# Reading a Nanobody Interface on a Helical Target

The binder covers a helical surface where a greasy strip of isoleucine, leucine and valine runs between charged side chains of both signs. A good partner must fill the strip and answer the charges. The target is an Aspartyl-phosphate phosphatase Spo0E family protein from Sulfobacillus, and the binder is a nanobody. Structures and binding changes alike are computed predictions, not laboratory observations.

Target sequence: MMSPLKSVAEYHRAIERIRILQGVLDTLAKMKGNMDPDVLAVSQEIDLYIVRVQQYWQSQCQKGAM

Starting nanobody: QVQLVESGGGLVQAGGSLRLSCAASGAISSIKGMTWFRQAPGKEREFVAAVLWDDGFTTYLPSVKGRFTISRDNAKNTVYLQMSSLKPEDTAVYYCGGNSKPYDFRAENYDYWGQGTQVTVSS

Predicted complex (target, then binder):
Amino acid sequence: MMSPLKSVAEYHRAIERIRILQGVLDTLAKMKGNMDPDVLAVSQEIDLYIVRVQQYWQSQCQKGAM
Amino acid sequence: QVQLVESGGGLVQAGGSLRLSCAASGAISSIKGMTWFRQAPGKEREFVAAVLWDDGFTTYLPSVKGRFTISRDNAKNTVYLQMSSLKPEDTAVYYCGGNSKPYDFRAENYDYWGQGTQVTVSS
């Protein structure tokens, strides 16, 4: 369980980390196949980062409305 | 130019631990990430773990996550792989690679490699 992103710098690092994990995912999927447990686990880790980015974006839109 | 030197391999019984080191020297400012790979006989090199040089972000082959820890010592320009709870399937030659493109973990796209260090885990 990841903590919320708290700054623009953390948001940009999270985007970079998604890109890195997508590279790992692509590499493993080509070697081991899309159904391999390692491939599925990396895909799930990417999803967790995506949720953090979406939550940060939503919190910034709420701050701007306030 | 960058030189990478692995060390710390050896023979260990299942359940044991080893710490691998990868010392980098030369023009290391061109490296954005350091990655451990392993290659068992008759298999292709397999990604094991990576660390970004600047912020220390780490990622792991999920089947080793929780048993292996990658870390860095920026003062020594050295990356470590602490391996614990070792299993016979971890037997391989372990290589460290340096990469200016941290998003590409395919072995053929790494700019620099060490000579490798043998890890053998007996049952």

Numbering is sequential along each chain. At the start, the binder's second loop (CDR2) places Leu52 and Phe57 on target Ile20, while Asp55 forms a salt bridge with target Arg17. In the third loop (CDR3), Tyr103 and Phe105 also cover Ile20, and Phe105 reaches Val24. Framework residues hold the far end: Glu46 pairs with target Lys32, and Leu61, Pro62 and Ser63 gather around target Asp38. Each variant below is compared with the incumbent, the best design so far.

## 1. F57W

Phe57, in CDR2, packs against target Arg17 and Ile20. What might a larger aromatic ring that also carries an N–H group do here?

The variant outperforms the starting design in silico and becomes the incumbent. Trp57 keeps both contacts, adds Leu21 and Tyr49, and hydrogen-bonds to Tyr49. Elsewhere, the salt bridge from binder Lys65 to target Glu45 disappears. The gain probably reflects the wider ring's extra contact, which seems to outweigh that loss.

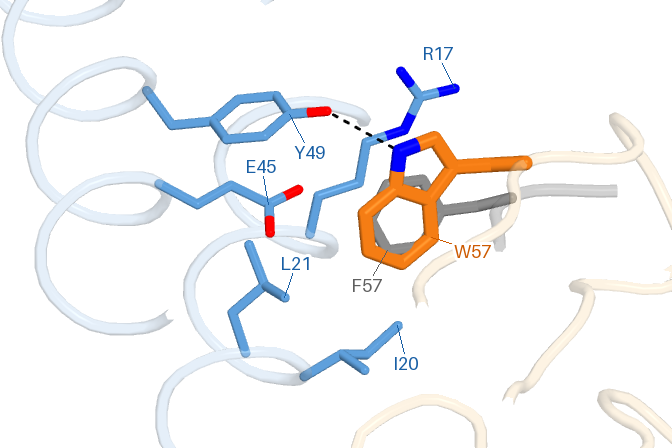
F57W near target residues Arg17, Ile20, Leu21, Glu45 and Tyr49, with the old side chain in gray, the new one in orange and the target's in blue. Each close-up shows one of several predicted models, with close polar atoms joined by dashes; some don't hold up in repeat predictions, and the text doesn't count them.

## 2. K101N + P102K

Both residues are in CDR3. Lys101 has no steady contact with the target, and Pro102 only grazes Glu16 and Ile20. Does it matter which of these neighbors carries the positive charge?

Predicted affinity increases, and this variant is the new incumbent. Lys102 now forms a salt bridge with target Glu16, while Asn101 still touches nothing steadily. The new charge pair is the likeliest reason, though the two mutations are not tested separately.

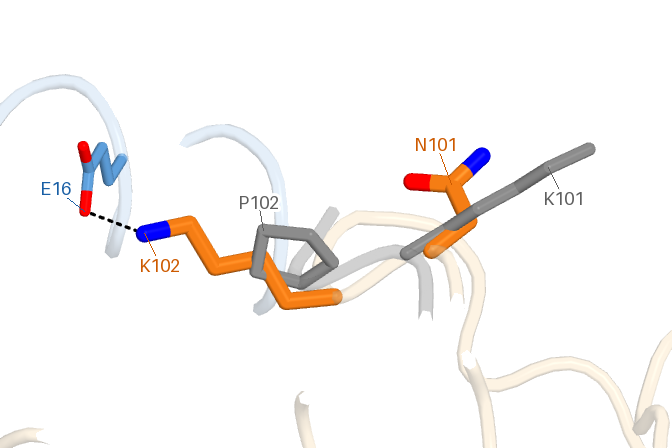
K101N and P102K, with target residue Glu16.

## 3. L52S + Y103V

Leu52 packs on target Ile20. Tyr103 now hydrogen-bonds to Glu16 and packs on Glu16 and Arg19. Can a small polar residue and a short aliphatic one take over?

The variant ranks far worse, so the incumbent stays. The model finds no reliable placement for the complex, leaving no new contacts to read. Losing greasy surface at 52 and the aromatic ring at 103 may both contribute; the pair cannot be untangled.

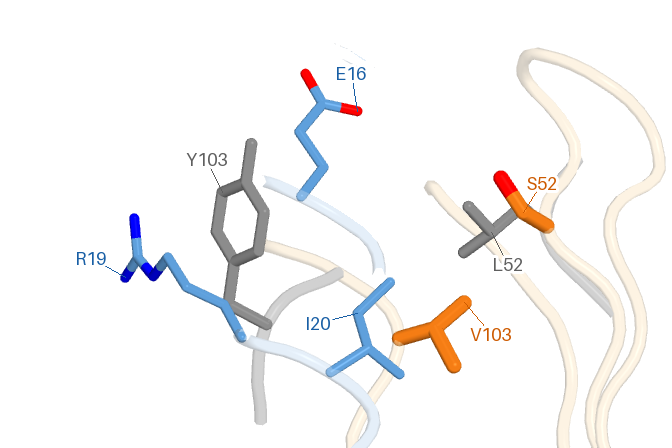
L52S and Y103V laid onto the earlier design's pose, near target residues Glu16, Arg19 and Ile20.

## 4. K102R + Y103K

Lys102 holds the salt bridge to target Glu16, and Tyr103 contacts Glu16 and Arg19. What follows if one positive residue replaces another while the tyrosine becomes a lysine?

Predicted affinity is essentially unchanged, and the incumbent is kept. Arg102 preserves the salt bridge. Lys103 retains only the packing on Arg19, but binder Arg106 gains a salt bridge with target Asp26. That new pairing may offset what Tyr103 gave up.

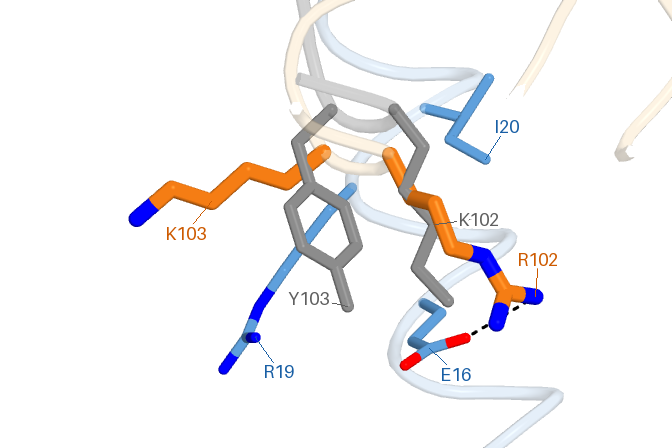
K102R and Y103K, with target residues Glu16, Arg19 and Ile20.

## 5. Y103A + R106Y

Tyr103 keeps its contacts with target Glu16 and Arg19 in the incumbent, whereas Arg106 merely brushes Gly23 and Thr27. Could an aromatic residue at 106 make up for a bare alanine at 103?

The calculation sees almost no difference, so the incumbent remains. Ala103 makes no steady contact, while Tyr106 packs on Gly23. The gain at one position may balance the loss at the other.

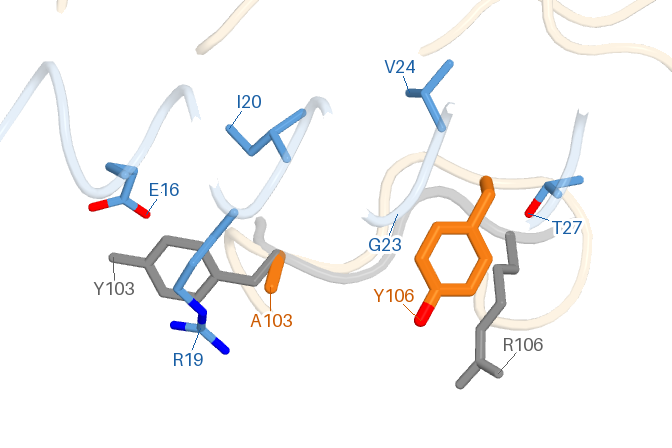
Y103A and R106Y, with Glu16, Arg19, Ile20, Gly23, Val24 and Thr27 of the target.

## 6. W57I + T59F

Trp57 packs on target Arg17, Ile20 and Leu21 and hydrogen-bonds to Tyr49. Nearby Thr59 packs on Leu21. Does it help to move the aromatic ring two positions along CDR2?

This variant is strongly disfavored by the calculation, and the incumbent holds. No dependable pose emerges, so the new contacts are unknown. Isoleucine cannot supply tryptophan's broad ring or its hydrogen bond, which may be part of the problem, but Phe59 could share the blame.

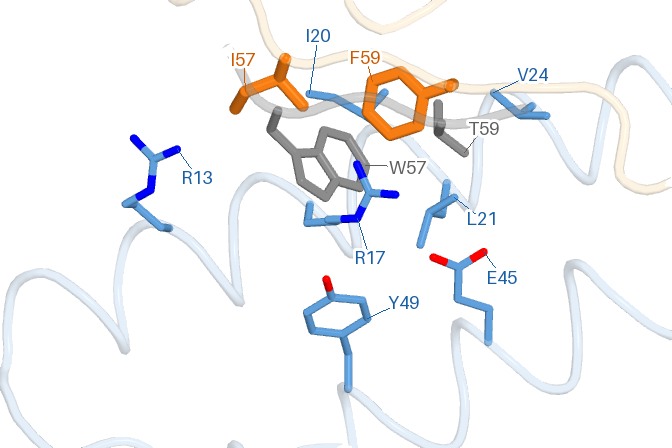
W57I and T59F, with target residues Arg13, Arg17, Ile20, Leu21, Val24, Glu45 and Tyr49.

## 7. Y103F

This mutation stands alone. It removes only the hydroxyl group of Tyr103, the residue that hydrogen-bonds to target Glu16 and packs on Glu16 and Arg19. How much does that group matter?

Very little, by this prediction: the variant ranks level with the incumbent, which is retained. Phe103 still packs on Glu16 and Arg19 without the hydrogen bond. The ring's packing appears to be enough in this setting.

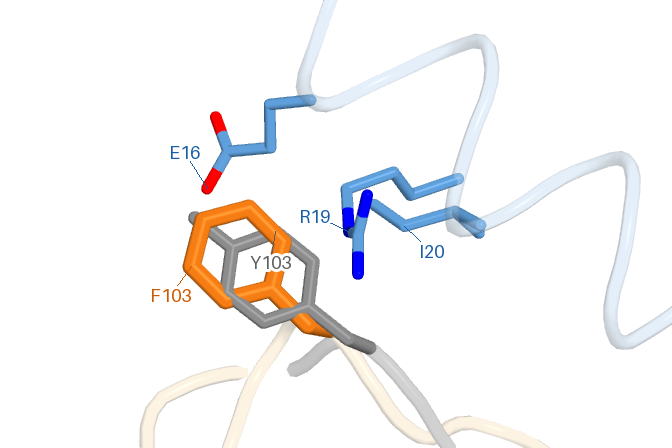
Y103F beside target residues Glu16, Arg19 and Ile20.

## 8. W57S + K102P

Trp57 covers target Arg17, Ile20 and Leu21 and bonds to Tyr49, and Lys102 is paired with Glu16. What remains if serine and proline replace them?

The variant is expected to be a much weaker binder, and the incumbent is unchanged. Again the model offers no trustworthy pose. Serine lacks the aromatic surface and proline lacks the charge, so either loss could matter.

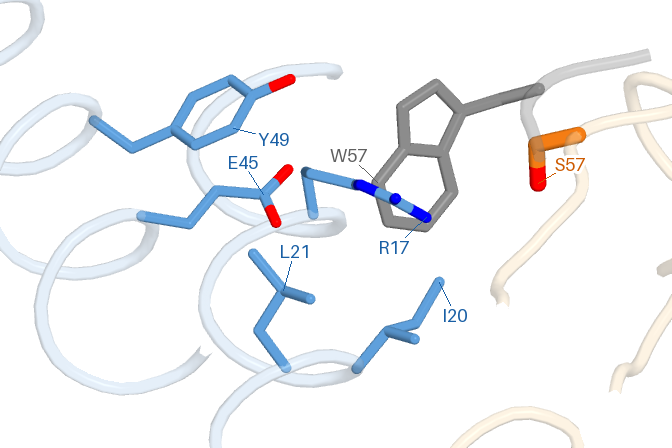
W57S near target residues Arg17, Ile20, Leu21, Glu45 and Tyr49.

## 9. L52W + Y103S

Leu52 rests on target Ile20, and Tyr103 contacts Glu16 and Arg19. Is a bigger ring in CDR2 a fair exchange for a smaller residue in CDR3?

The variant underperforms in silico, and the incumbent stays. Trp52 still packs on Ile20, but Ser103 has no steady contact. Trp57 also loses its hydrogen bond to Tyr49, and Thr59 leaves Leu21. Tryptophan's bulk at 52 may disturb its neighbors, though Y103S could contribute.

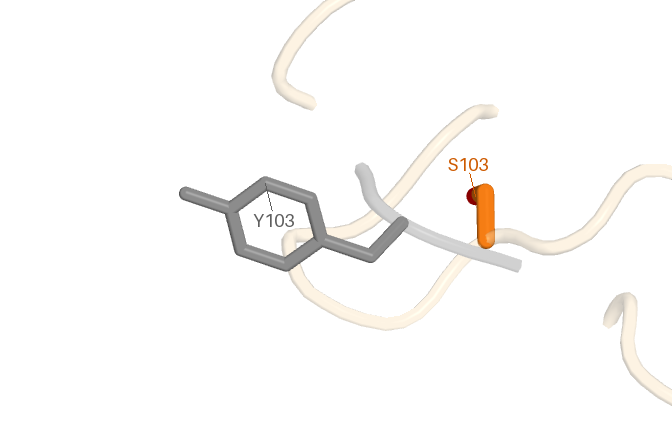
Y103S, with the old binder laid onto the new pose; no target residue is close enough to be drawn.

## 10. W57I + K102P

The incumbent's Trp57 and Lys102 are both replaced again, this time with isoleucine at 57. Trp57 touches Arg17, Ile20, Leu21 and Tyr49; Lys102 pairs with Glu16. Can a greasy but non-aromatic side chain hold the site?

The variant ranks worse, leaving the incumbent in place. Ile57 packs on Glu16, Arg17 and Ile20, and Pro102 has no steady contact. Thr58 gains a backbone hydrogen bond to Arg17, and Thr59 shifts from Leu21 to Ile20. However, Asp55 loses its salt bridge with Arg17 and sits near the like-charged Glu16. The weakened charge pairing is a plausible cause.

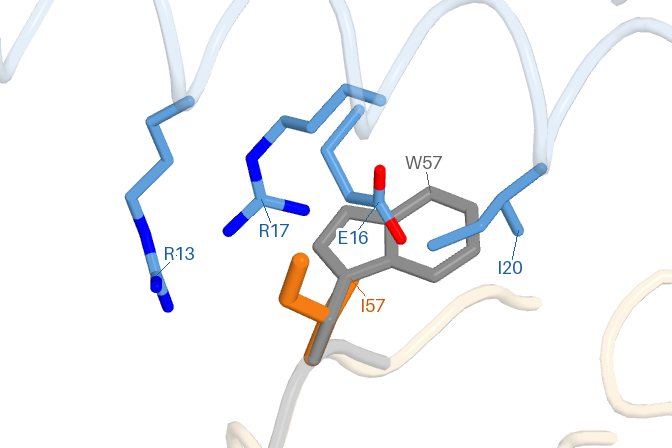
W57I, with the old binder laid onto the new pose, near target residues Arg13, Glu16, Arg17 and Ile20.

## 11. L52V + W57R

Leu52 packs on target Ile20, while Trp57 spans Arg17, Ile20 and Leu21 and bonds to Tyr49. What happens when one side chain is trimmed and the other becomes a long positive one?

Predicted affinity decreases sharply, and the incumbent survives. There is no reliable pose to examine. An arginine at 57 would bring positive charge toward target Arg17, a likely source of repulsion, but L52V is changed too.

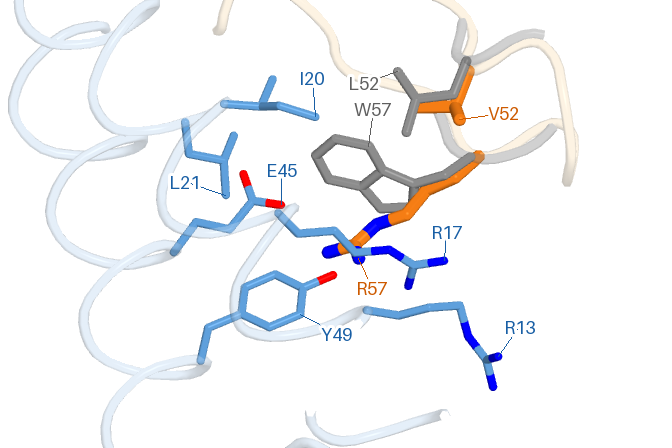
L52V and W57R laid onto the earlier design's pose, with target residues Arg13, Arg17, Ile20, Leu21, Glu45 and Tyr49.

## 12. W57Y + T59I

Trp57 has the same broad set of contacts, and Thr59 packs on target Leu21. Could a smaller aromatic residue work beside a greasier neighbor?

The calculation favors this variant, which becomes the incumbent. Tyr57 keeps Arg17 and Ile20 but gives up Leu21 and the Tyr49 hydrogen bond. Ile59 packs on Ile20 and Val24, and binder Phe105 adds Gly23. Isoleucine's greasy match to the strip probably helps, although the mutations arrive together.

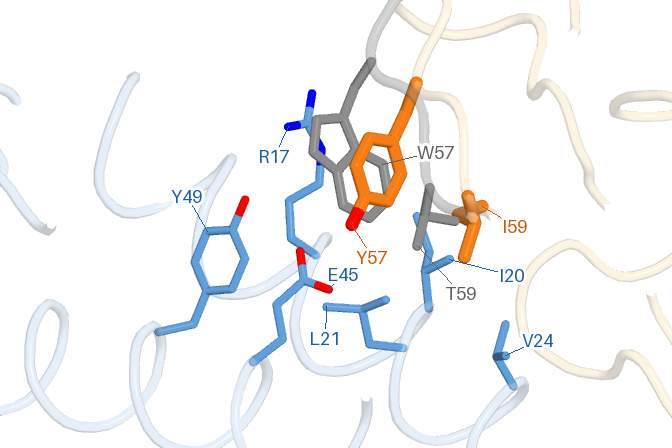
W57Y and T59I, with target residues Arg17, Ile20, Leu21, Val24, Glu45 and Tyr49.

## 13. Y57G + F105K

Tyr57 packs on target Arg17 and Ile20. Phe105, in CDR3, packs on Ile20, Gly23 and Val24. Can the interface spare both rings?

The variant ranks far worse, and the incumbent keeps its place. Gly57 has no steady contact, and Lys105 retains only Val24. The salt bridge from Asp55 to Arg17 goes, as does Ile59's contact with Val24; a backbone hydrogen bond from Thr58 to Arg17 is the sole gain. Losing two aromatic side chains plausibly explains much of the drop, without showing which matters more.

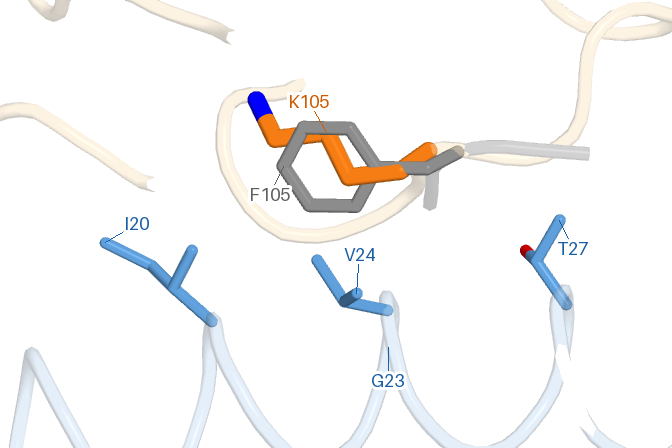
F105K near target residues Ile20, Gly23, Val24 and Thr27.

## 14. L52V + I59V

Leu52 packs on target Ile20, and Ile59 on Ile20 and Val24. Does trimming both aliphatic side chains slightly make a difference?

The variant performs about as well as the incumbent, which stays. Val52 still meets Ile20, and Val59 holds Val24 but not Ile20. Both replacements remain greasy, which may be why so little changes.

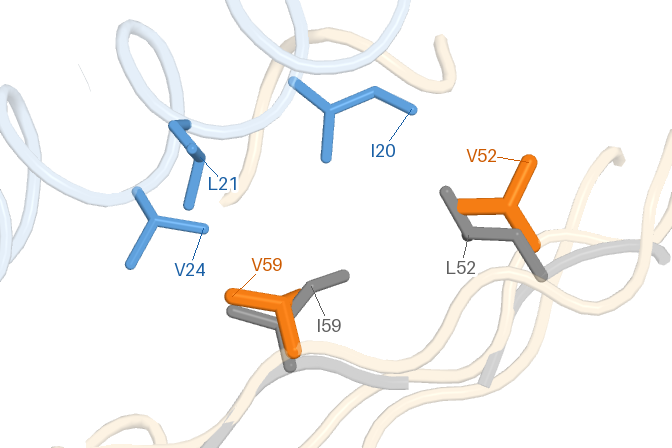
L52V and I59V, with target residues Ile20, Leu21 and Val24.

## 15. Y57S + N101G

Tyr57 packs on target Arg17 and Ile20; Asn101 has no steady target contact. What does this pair suggest about the ring at 57?

The variant is expected to be a far weaker binder, so the incumbent remains. Ser57 just grazes Arg17, and Leu52 loses Ile20. Thr58 gains a backbone hydrogen bond to Arg17, and two close approaches of like charge ease: Glu46 to Asp38 and Asp54 to Glu16. Those changes do not rescue it. The missing ring is the likelier cause, since residue 101 touches nothing before or after.

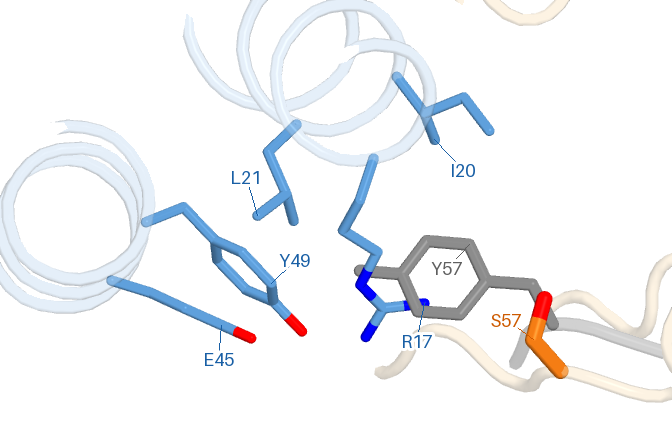
Y57S near target residues Arg17, Ile20, Leu21, Glu45 and Tyr49.

## 16. K102F + Y103F

Lys102 forms the salt bridge with target Glu16. Tyr103 hydrogen-bonds to Glu16 and packs on Glu16, Arg19 and Ile20. Would two neighboring phenylalanines serve as well?

The variant falls far behind the incumbent in the ranking. Phe102 makes only slight contact with Ile20, Phe103 keeps Arg19 and Ile20, and Ile59 loses Val24. Because Y103F alone changed little in an earlier background, the lost charge at 102 is the stronger suspect.

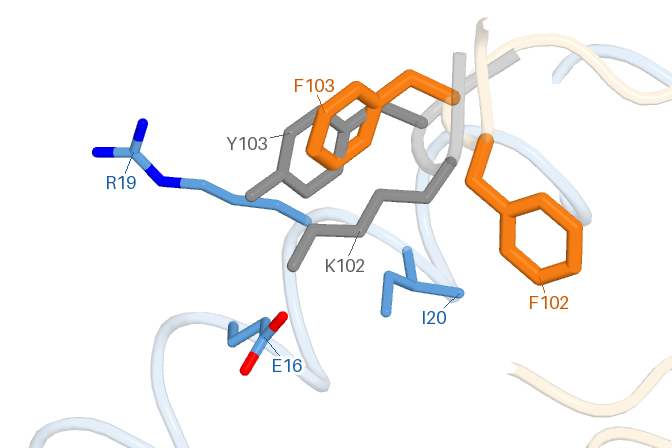
K102F and Y103F, with target residues Glu16, Arg19 and Ile20.

## 17. L52F + Y57W

Leu52 packs on target Ile20, and Tyr57 on Arg17 and Ile20. With Ile59 now alongside, what do two larger aromatic side chains do?

The variant ranks better and replaces the incumbent. Phe52 stays on Ile20, while Trp57 covers Arg17, Ile20 and Leu21. Ile59 exchanges Ile20 for Leu21. Greater aromatic surface over the greasy strip is a reasonable explanation, shared between the two mutations.

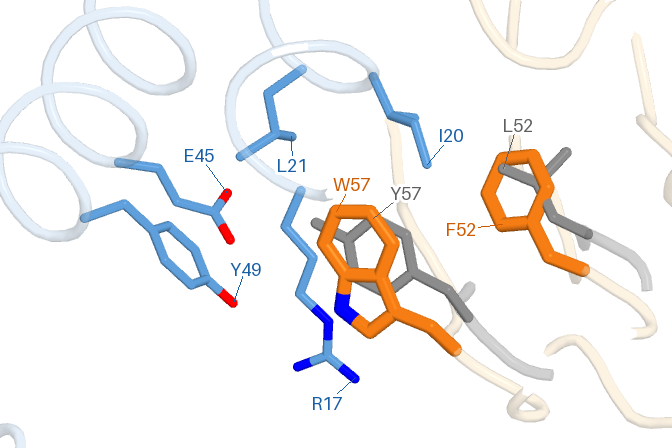
L52F and Y57W, with target residues Arg17, Ile20, Leu21, Glu45 and Tyr49.

## 18. D55Q + K102I

Asp55 forms a salt bridge with target Arg17. Lys102 pairs with Glu16 and also packs on Ile20. Can neutral side chains replace both charges?

The variant is heavily disfavored by the calculation, and the incumbent stands. Gln55 barely meets Arg13, and Ile102 makes only faint contact with Glu16 and Ile20. Trp57 gains Arg13 but loses Leu21; Ile59 trades Leu21 for Ile20; Thr58 gains a backbone hydrogen bond to Arg17. Losing two salt bridges at once is the simplest explanation.

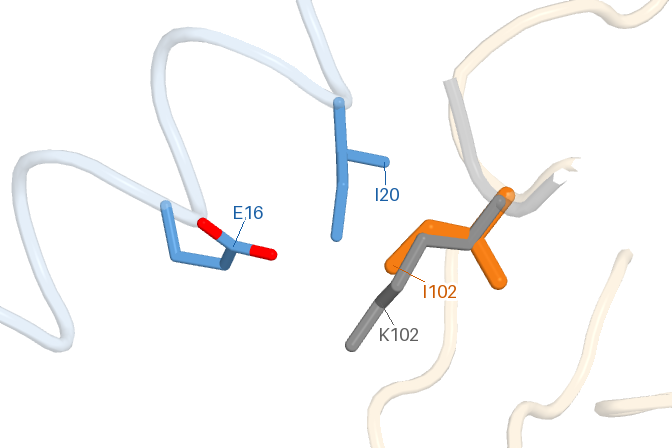
K102I near target residues Glu16 and Ile20.

## What this target wants from a binder

The best design overall is the variant from trial 17, which is predicted to bind far better than the start. It carries L52F, F57W, T59I, K101N and P102K.

Final nanobody: QVQLVESGGGLVQAGGSLRLSCAASGAISSIKGMTWFRQAPGKEREFVAAVFWDDGWTIYLPSVKGRFTISRDNAKNTVYLQMSSLKPEDTAVYYCGGNSNKYDFRAENYDYWGQGTQVTVSS

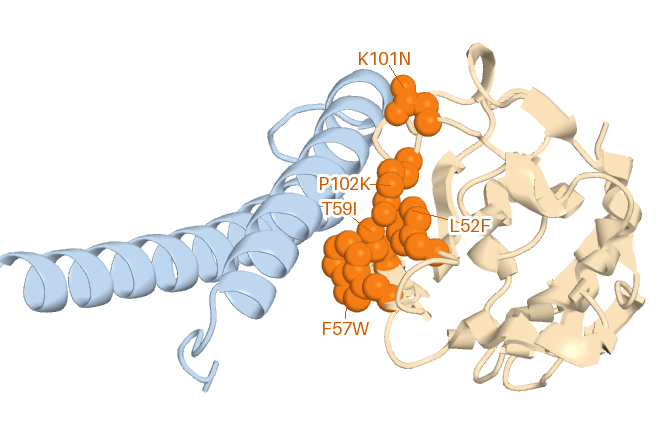
The whole final complex, with the target in pale blue, the binder in pale orange and the side chains that differ from the start as orange spheres.

The predictions favor a broad aromatic residue at binder position 57, over target Arg17, Ile20 and Leu21. Tryptophan beats phenylalanine in the one isolated test, and tyrosine works beside Ile59. Every variant with glycine, serine, isoleucine or arginine there ranks worse, though always with a second mutation.

Position 52 favors a greasy side chain against Ile20: phenylalanine appears in the best design, and valine is tolerated in one pairing. Serine and tryptophan appear only in losing pairs. Position 59 suits isoleucine or valine, near Leu21 and Val24.

Charge matters at the edges. Position 102 favors a positive residue facing Glu16, with arginine a workable stand-in for lysine; proline, phenylalanine and isoleucine all accompany losses. Asp55 is best kept opposite Arg17, and Phe105 on the greasy strip, though each is tested only once and in company. Position 103 is more forgiving: phenylalanine alone costs almost nothing, while the results for other replacements depend on their partners.

The framework contacts around Lys32 and Asp38 persist in the final model but are never mutated, so their importance remains untested. What to avoid, on these predictions, is stripping the ring from 57 or the positive charge from 102.